Target, a PTS EIIA type-2 domain-containing protein from Clostridium innocuum: MSMEDVIVKQCILLKKDVQSKEDALHMLADCLNEEAYITDPSAFLKDIHKREEEFCTYVGHETAIPHAISNCVSKAGIAFLRSDKAFQYGSSDETVKLLFMLAIPKDSNEQHLRMLSSLATKLMHKEFREQLLNAKSISDVYEILMLH

Starting nanobody, numbered sequentially along the chain: EVQLVESGGGLVEAGGSLRLSCVASGLTSGGTLLAWFRQVPGQEREFVSHIVIGGPGTYYADSVKGRFTISRDNAKNAMYLQMNELKPDDTAVYYCAALRVYRDESGGLILRYFWGQGTQVTVSS

Backbone model:
């Protein structure tokens, strides 16, 4: 399973501002539903929140990777949002500009674990985050995600 | 129960060298990522280098590339960071880290960092 198999290009959202964490999560879940990756955005978001309550998915440097295994997921997909203005995500010091939502089907396997691990590893790299922050278009973001 | 213990920090003059060690226990399989991070007071931890257990992959932050070398001794469950040509800007607490992605008992997918307690590196000018 490669990033080409899971990145939902239609769900790469470049925003100047978002109103809240919940608004950002809602936008990504709705897009995954519109693209038929998930069947029920409200039910999926409940699974996202349940996962977030165990360990917050903030990974540092204004980046978060909300993810969940859910019965609502028809096929594995990654949606992405960038906000030019950082928004509150976790505790008071944790604001986000880069948000990855990972929808993982209930029958998930080791490839899905490796996908999450690979993404988290790339997000350690300042150069990768800066490329995403500086990208000028959806096509540019898509190419950055493919190059690893 | 992953445990990571760093050692080898200290005071060194600019241009000098240090070797950091991290002894890891509780790591059971290949493919686990081991990394070095560093932290200056008032800033978030910043990536320095990583190595994949059981694989060939190493990676370095641009700020240390060519000066730092990460390596592993599988027999000792140890990871090392050889730091050459040290600069005052390299002054930080250095943390050994392990990144794991696993399933919990309920089948949920967990991404988690495990951290050592850190070792201070101070580079004087």
């Amino acid at each position: 399973m490669s990033m080409e198999d899971v990145i939902v290009k239609q769900c790469i959202l470049l925003k100047k501002d978002v109103q809240s964490k919940e608004d950002a999560l809602h936008m990504l879940a709705d897009c995954l539903n519109e693209e038929a990756y998930i069947t029920d955005p409200s039910a999926f978001l409940k699974d996202i929140h349940k996962r977030e309550e165990e360990f917050c998915t903030y990974v540092g440097h204004e980046t978060a990777i909300p993810h969940a295994i859910s019965n609502c997921v028809s096929k594995a997909g990654i949606a992405f949002l960038r906000s030019d203005k950082a928004f509150q995500y976790g505790s008071s010091d944790e604001t986000v500009k880069l948000l990855f939502m990972l929808a993982i089907p209930k029958d998930s396997n080791e490839q899905h674990l490796r996908m999450l691990s690979s993404l988290a590893t790339k997000l350690m790299h300042k150069e990768f985050r800066e490329q995403l922050l500086n990208a000028k278009s959806i096509s540019d973001v898509y190419e950055i995600l493919m190059l690893h | 129960e992953v445990q990571l213990v760093e050692s080898g920090g200290g005071l060194v003059e600019a241009g000098g060298s240090l070797r950091l060690s991290c002894v890891a226990s509780g790591l059971t399989s290949g493919g686990t990522l081991l990394a070095w991070f560093r932290q200056v007071p008032g800033q978030e931890r910043e990536f320095v280098s990583h190595i994949v257990i059981g694989g060939p992959g190493t990676y370095y932050a641009d700020s240390v590339k060519g000066r730092f070398t990460i390596s592993r001794d599988n027999a000792k469950n140890a990871m090392y960071l050889q730091m050459n040509e040290l600069k005052p800007d390299d002054t930080a607490v250095y943390y050994c880290a392990a990144l794991r992605v696993y399933r919990d008992e309920s089948g949920g997918l967990i991404l988690r960092y495990f951290w050592g307690q850190g070792t201070q590196v101070t580079v004087s000018s």

All structures and outcomes here came from prediction rather than measurement, and real binding may differ.

## Mutant 1: T32I/Y113I

In the nanobody's CDR1, T32 made no steady contact, while Y113 in CDR3 rested against target M124. T32I/Y113I was a poorer predicted binder than the starting design, which remained the parent. I32 reached target S117, but I113 lost M124, perhaps because it lacked the ring's reach.

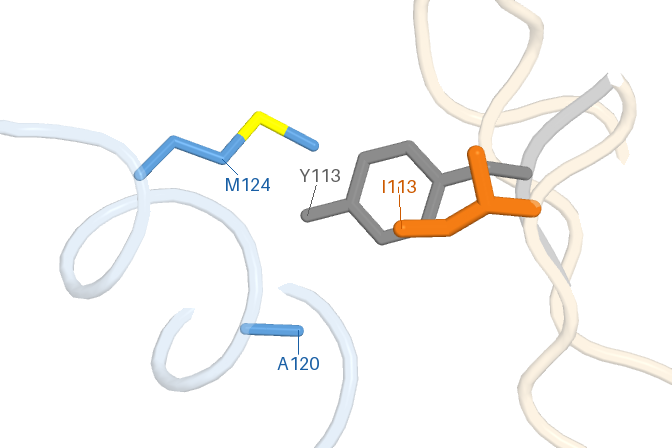
Y113I beside target A120 and M124, with the old side chain gray, the new one orange and target residues blue. Here and below, any dashes link polar atoms that lie close in one sampled model; the description keeps to bonds found in a majority of the models.

## Mutant 2: Y59R

Y59R replaced a CDR2 tyrosine that lay against target H125. The result was a predicted loss. Arginine still touched H125, but a flexible, charged chain may have suited the histidine less well than an aromatic ring.

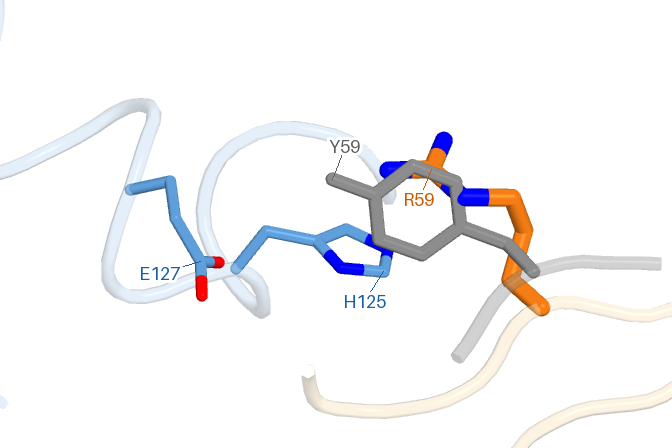
Y59R with target H125 and E127.

## Mutant 3: R103L/L111V/Y113M

Three CDR3 residues changed: R103, hydrogen-bonded to target S108; L111, packed against target L116 and A120; and Y113, on target M124. The predicted loss was large. No reliable binding geometry emerged, so no single substitution could be blamed.

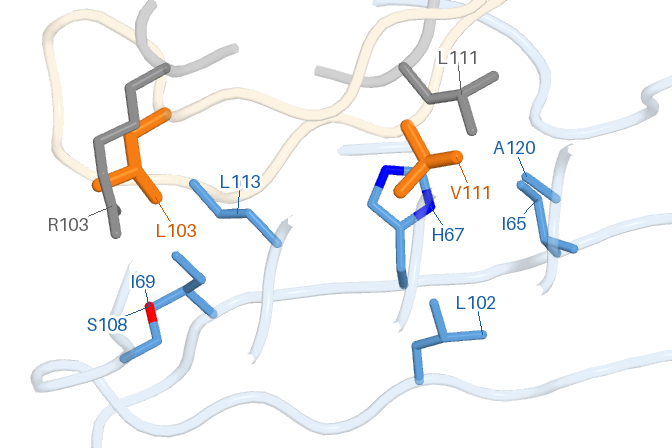
L111V and R103L near target H67, I69, S108, L113 and A120.

## Mutant 4: D104R/L111D

D104R reversed a CDR3 charge close to the likewise negative target E54, and L111D put an acid where leucine had met target L116 and A120. This was a far poorer predicted binder, which could not be placed on the target with confidence. Burying a carboxylate against nonpolar groups probably cost more than the charge reversal could repay.

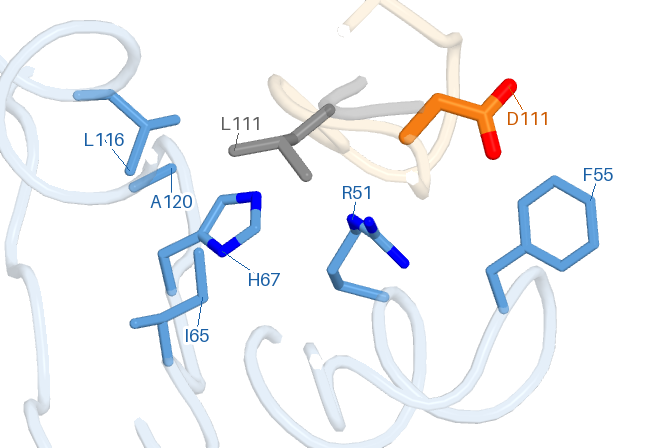
L111D among target I65, H67, L116 and A120.

## Mutant 5: Y59F/L109S/L111V

CDR3 residue L109 lay against target H67, I69, L113 and L116, its backbone hydrogen-bonded to target R51 and H67. It became serine, while Y59 (on target H125) lost its hydroxyl and L111 (on target L116 and A120) was shortened. A large predicted loss followed. F59 kept H125 and V111 shifted toward target I65 and H67, but S109 only grazed R51 and H67. Losing this hydrophobic anchor was the likeliest cause.

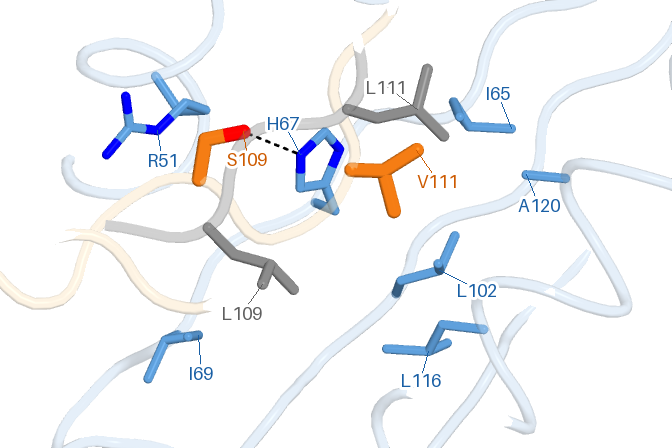
L109S and L111V near target R51, I65, H67, I69 and L116.

## Mutant 6: G31E/R103Y

G31 in CDR1 had no lasting contact, and R103 hydrogen-bonded to target S108. G31E/R103Y was a better predicted binder and became the parent. E31 lay along target L113, R114 and S117, despite the like charge of target E110 nearby. Y103 kept a bond to S108, added one to the backbone of target N109, and packed against target I69 and L113. Both covered more surface, and either could have supplied the gain.

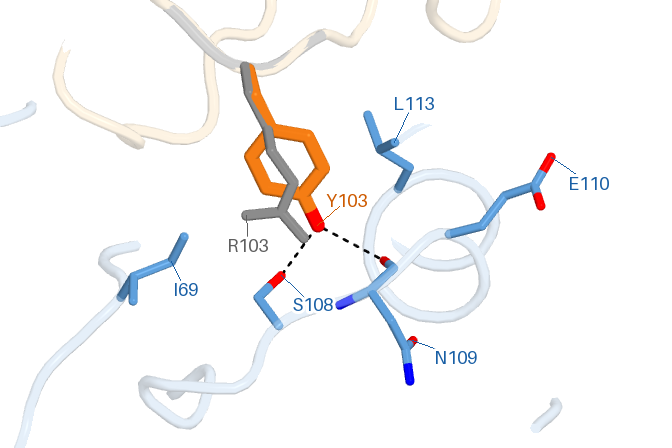
R103Y with target I69, S108, N109 and L113.

## Mutant 7: V101I

V101I added one carbon to a CDR3 residue seated on target L113, L116 and S117. It brought a predicted loss. Isoleucine touched the same three residues, but E31 slipped off target R114 and S117, and Y103 packed less against target S108. The extra bulk may have displaced these neighbors.

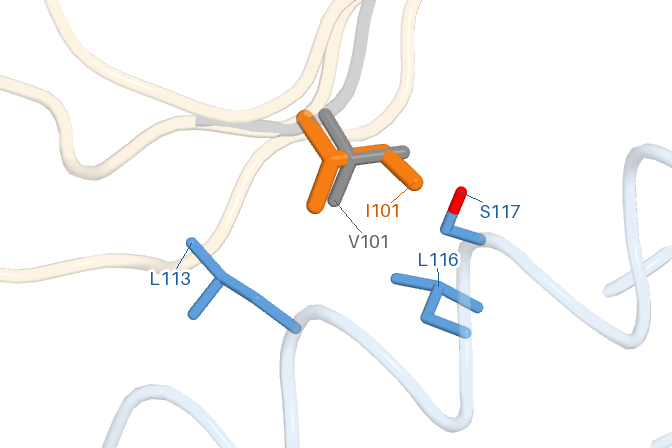
V101I against target L113, L116 and S117.

## Mutant 8: Y59Q/V101Y

Y59, against target H125, became glutamine, and V101, on target L113, L116 and S117, became tyrosine. The pair made a poorer predicted binder. Q59 hydrogen-bonded to H125 and Y101 to target E110, but Y101 left L116 and S117, and E31 lost contacts again. Position 101 seemed to have little room beyond valine, although Y59Q may also have contributed.

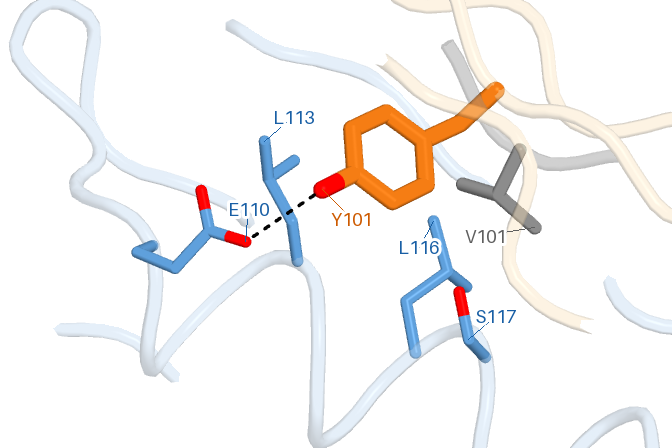
V101Y with target E110, L113, L116 and S117.

## Mutant 9: E31L/L33T/L111V

In the parent, E31 lay on target L113, R114 and S117, its CDR1 neighbor L33 on target T121 and M124, and L111 on target A120. Changing all three gave a predicted loss. T33 hydrogen-bonded to T121 and retained M124, but L31 found no steady partner, and V111 traded A120 for target I65, H67 and L116. The contacts given up at 31 and 111 may have outweighed the new bond.

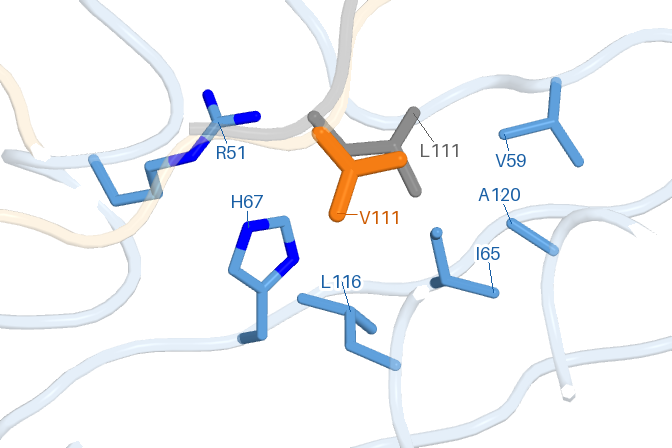
L111V among target I65, H67, L116 and A120.

## Mutant 10: L33Q/Y59R/I110L

These substitutions touched all three CDRs: L33 on target T121 and M124, Y59 on target H125, and I110 on target R51 and F55. The mutant was a much poorer predicted binder. Its placement was too uncertain to reveal contacts, and although Y59R had been unfavorable alone, the size of the loss went unexplained.

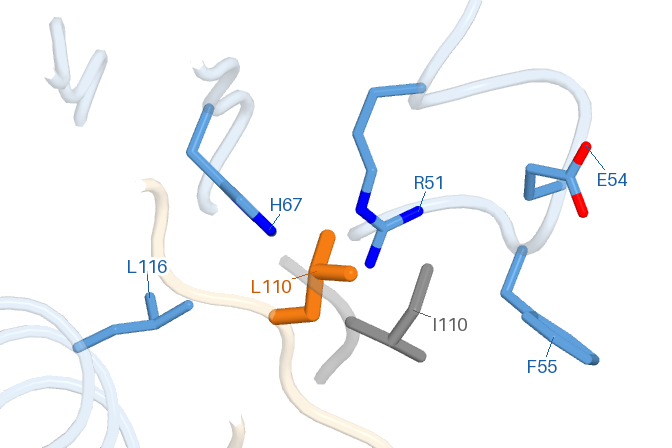
I110L, overlaid on the parent's pose, near target R51, E54 and F55.

## Mutant 11: E31D/G108A/R112T

E31D shortened the side chain lying along target L113, R114 and S117. In CDR3, G108 had only brushed target I69, and R112 rested on target F55. The outcome was a predicted loss. D31 made no steady contact, T112 scarcely reached F55, and A108 added little. The longer chains at 31 and 112 were probably needed to span the gap.

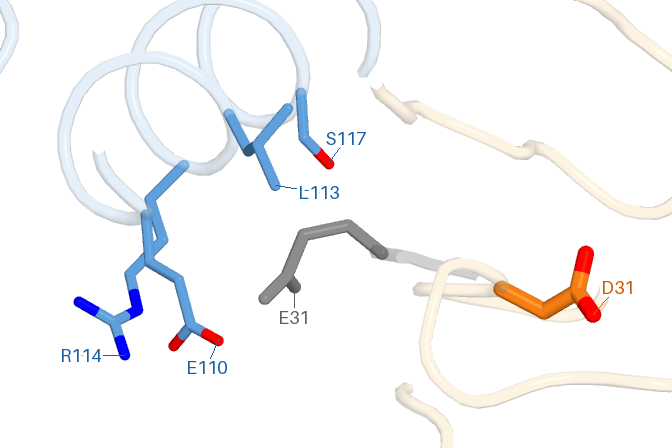
E31D near target E110, L113, R114 and S117.

## Mutant 12: I110F/L111S

I110 packed against target R51 and F55, while L111 touched target A120 and bonded through its backbone to R51. I110F/L111S proved a poorer predicted binder. F110 exchanged F55 for target E54, and S111 touched only target L116. Serine was plausibly too small and polar here, though its effect was not isolated.

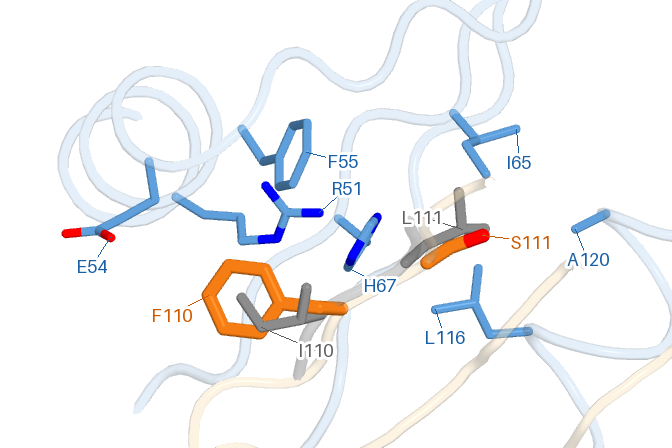
L111S and I110F near target R51, E54, F55, L116 and A120.

## Mutant 13: L33G

L33G removed the side chain covering target T121 and M124. This alone caused a large predicted loss. Glycine held neither contact, and Y103 lost its bond to target S108. An unfilled space, and perhaps a looser CDR1, could account for the damage.

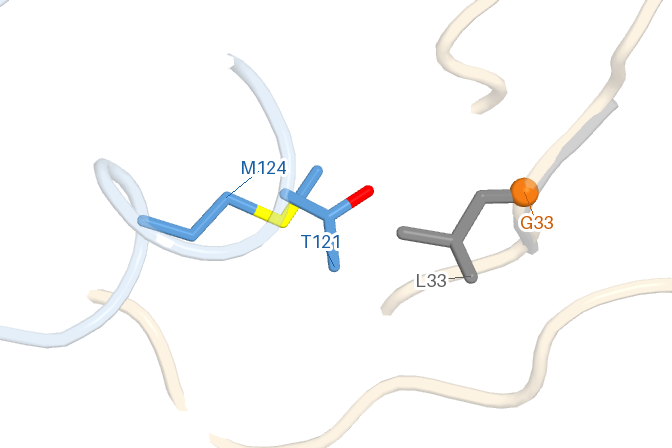
L33G opposite target T121 and M124.

## Mutant 14: D104S

D104S neutralized the CDR3 aspartate close to target E54. It gave a predicted gain and was carried forward. Both S104 and nanobody S106 now hydrogen-bonded to E54, suggesting that repulsion between two acids had given way to favorable polar pairing.

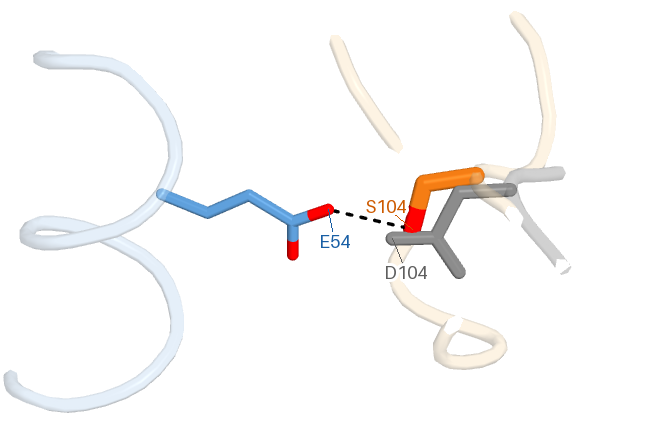
D104S beside target E54.

## Mutant 15: L109I

L109I moved the branch point of the leucine packed against target I69, L113 and L116. Predicted binding was essentially unchanged, and the parent was retained. Isoleucine preserved the backbone bonds to target R51 and H67 and exchanged L116 for packing on target H67 and I104. Either isomer apparently filled the site adequately.

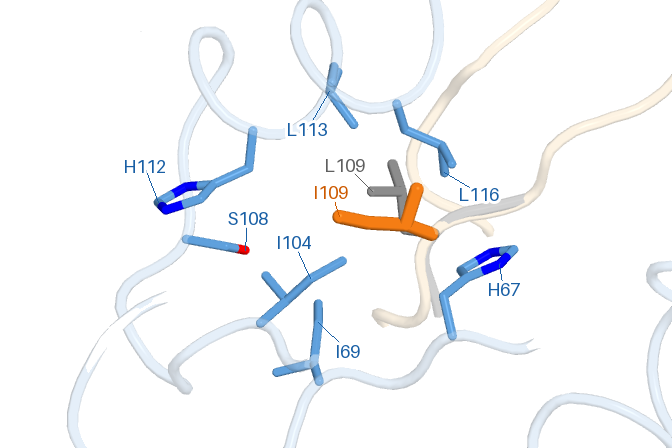
L109I among target H67, I69, I104, L113 and L116.

## Mutant 16: L33T/H50N/G108N

L33 covered target T121 and M124, H50 in CDR2 touched T121 and hydrogen-bonded to target H125, and G108 just grazed target E54. The triple mutant was a better predicted binder and replaced the parent. T33 kept both contacts and added a hydrogen bond to T121. N50 preserved the H125 bond and met M124, as did nanobody A35. N108 packed against target R51 and gave E54 another hydrogen bond. Compact polar groups seemed to suit these sites, but L33T had also appeared in a predicted loss, and none could be credited alone.

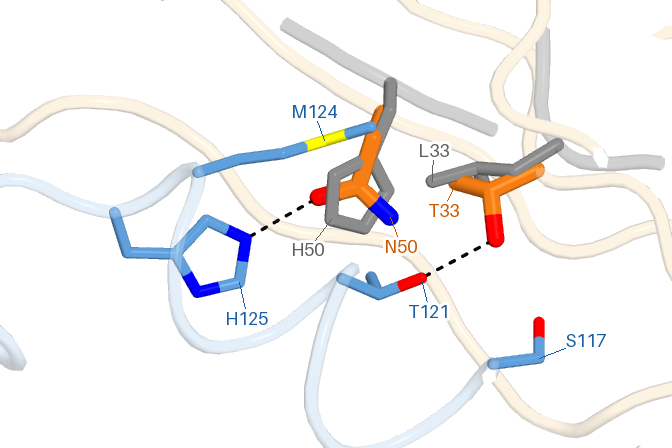
H50N and L33T with target T121, M124 and H125.

## Mutant 17: E31R/G57S

E31R reversed the charge lying along target L113, R114 and S117, and G57S changed a CDR2 residue without steady contacts. There was no clear predicted gain or loss, so the parent stood. R31 touched the same residues despite sharing the charge of R114, and S57 remained unengaged. Reach apparently mattered more than charge at 31.

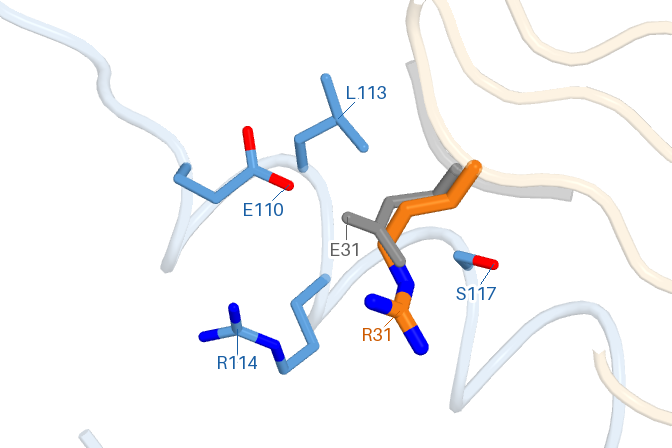
E31R near target E110, L113, R114 and S117.

## What the predictions favor

The best design was mutant 16, carrying G31E/L33T/H50N/R103Y/D104S/G108N. It was a far better predicted binder than the start, with a confidently modelled interface.

Its sequence: EVQLVESGGGLVEAGGSLRLSCVASGLTSGETTLAWFRQVPGQEREFVSNIVIGGPGTYYADSVKGRFTISRDNAKNAMYLQMNELKPDDTAVYYCAALRVYYSESGNLILRYFWGQGTQVTVSS

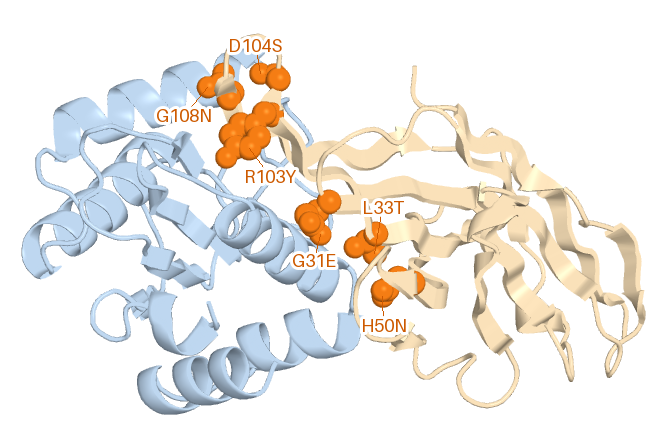
The final complex, with the target pale blue, the nanobody pale orange and side chains changed from the start as orange spheres.

The predictions favored a hydrophobic CDR3 against target I69, L113, L116 and A120: valine at nanobody position 101, leucine or isoleucine at 109, and leucine at 111, with Y103 alongside. Target M124 and H125 formed a second center, surrounded by nanobody T33, N50, Y59, L99 and Y113 and framework residues F37 and F47.

At the edges, they favored neutral hydrogen-bond donors at nanobody positions 104, 106 and 108 facing target E54, and a long polar side chain of either charge at 31. They disfavored an acid at 104, extra bulk at 101, glycine at 33 and arginine at 59. Small or charged replacements at 109 and 111 also appeared best avoided, although these were tested only alongside other substitutions.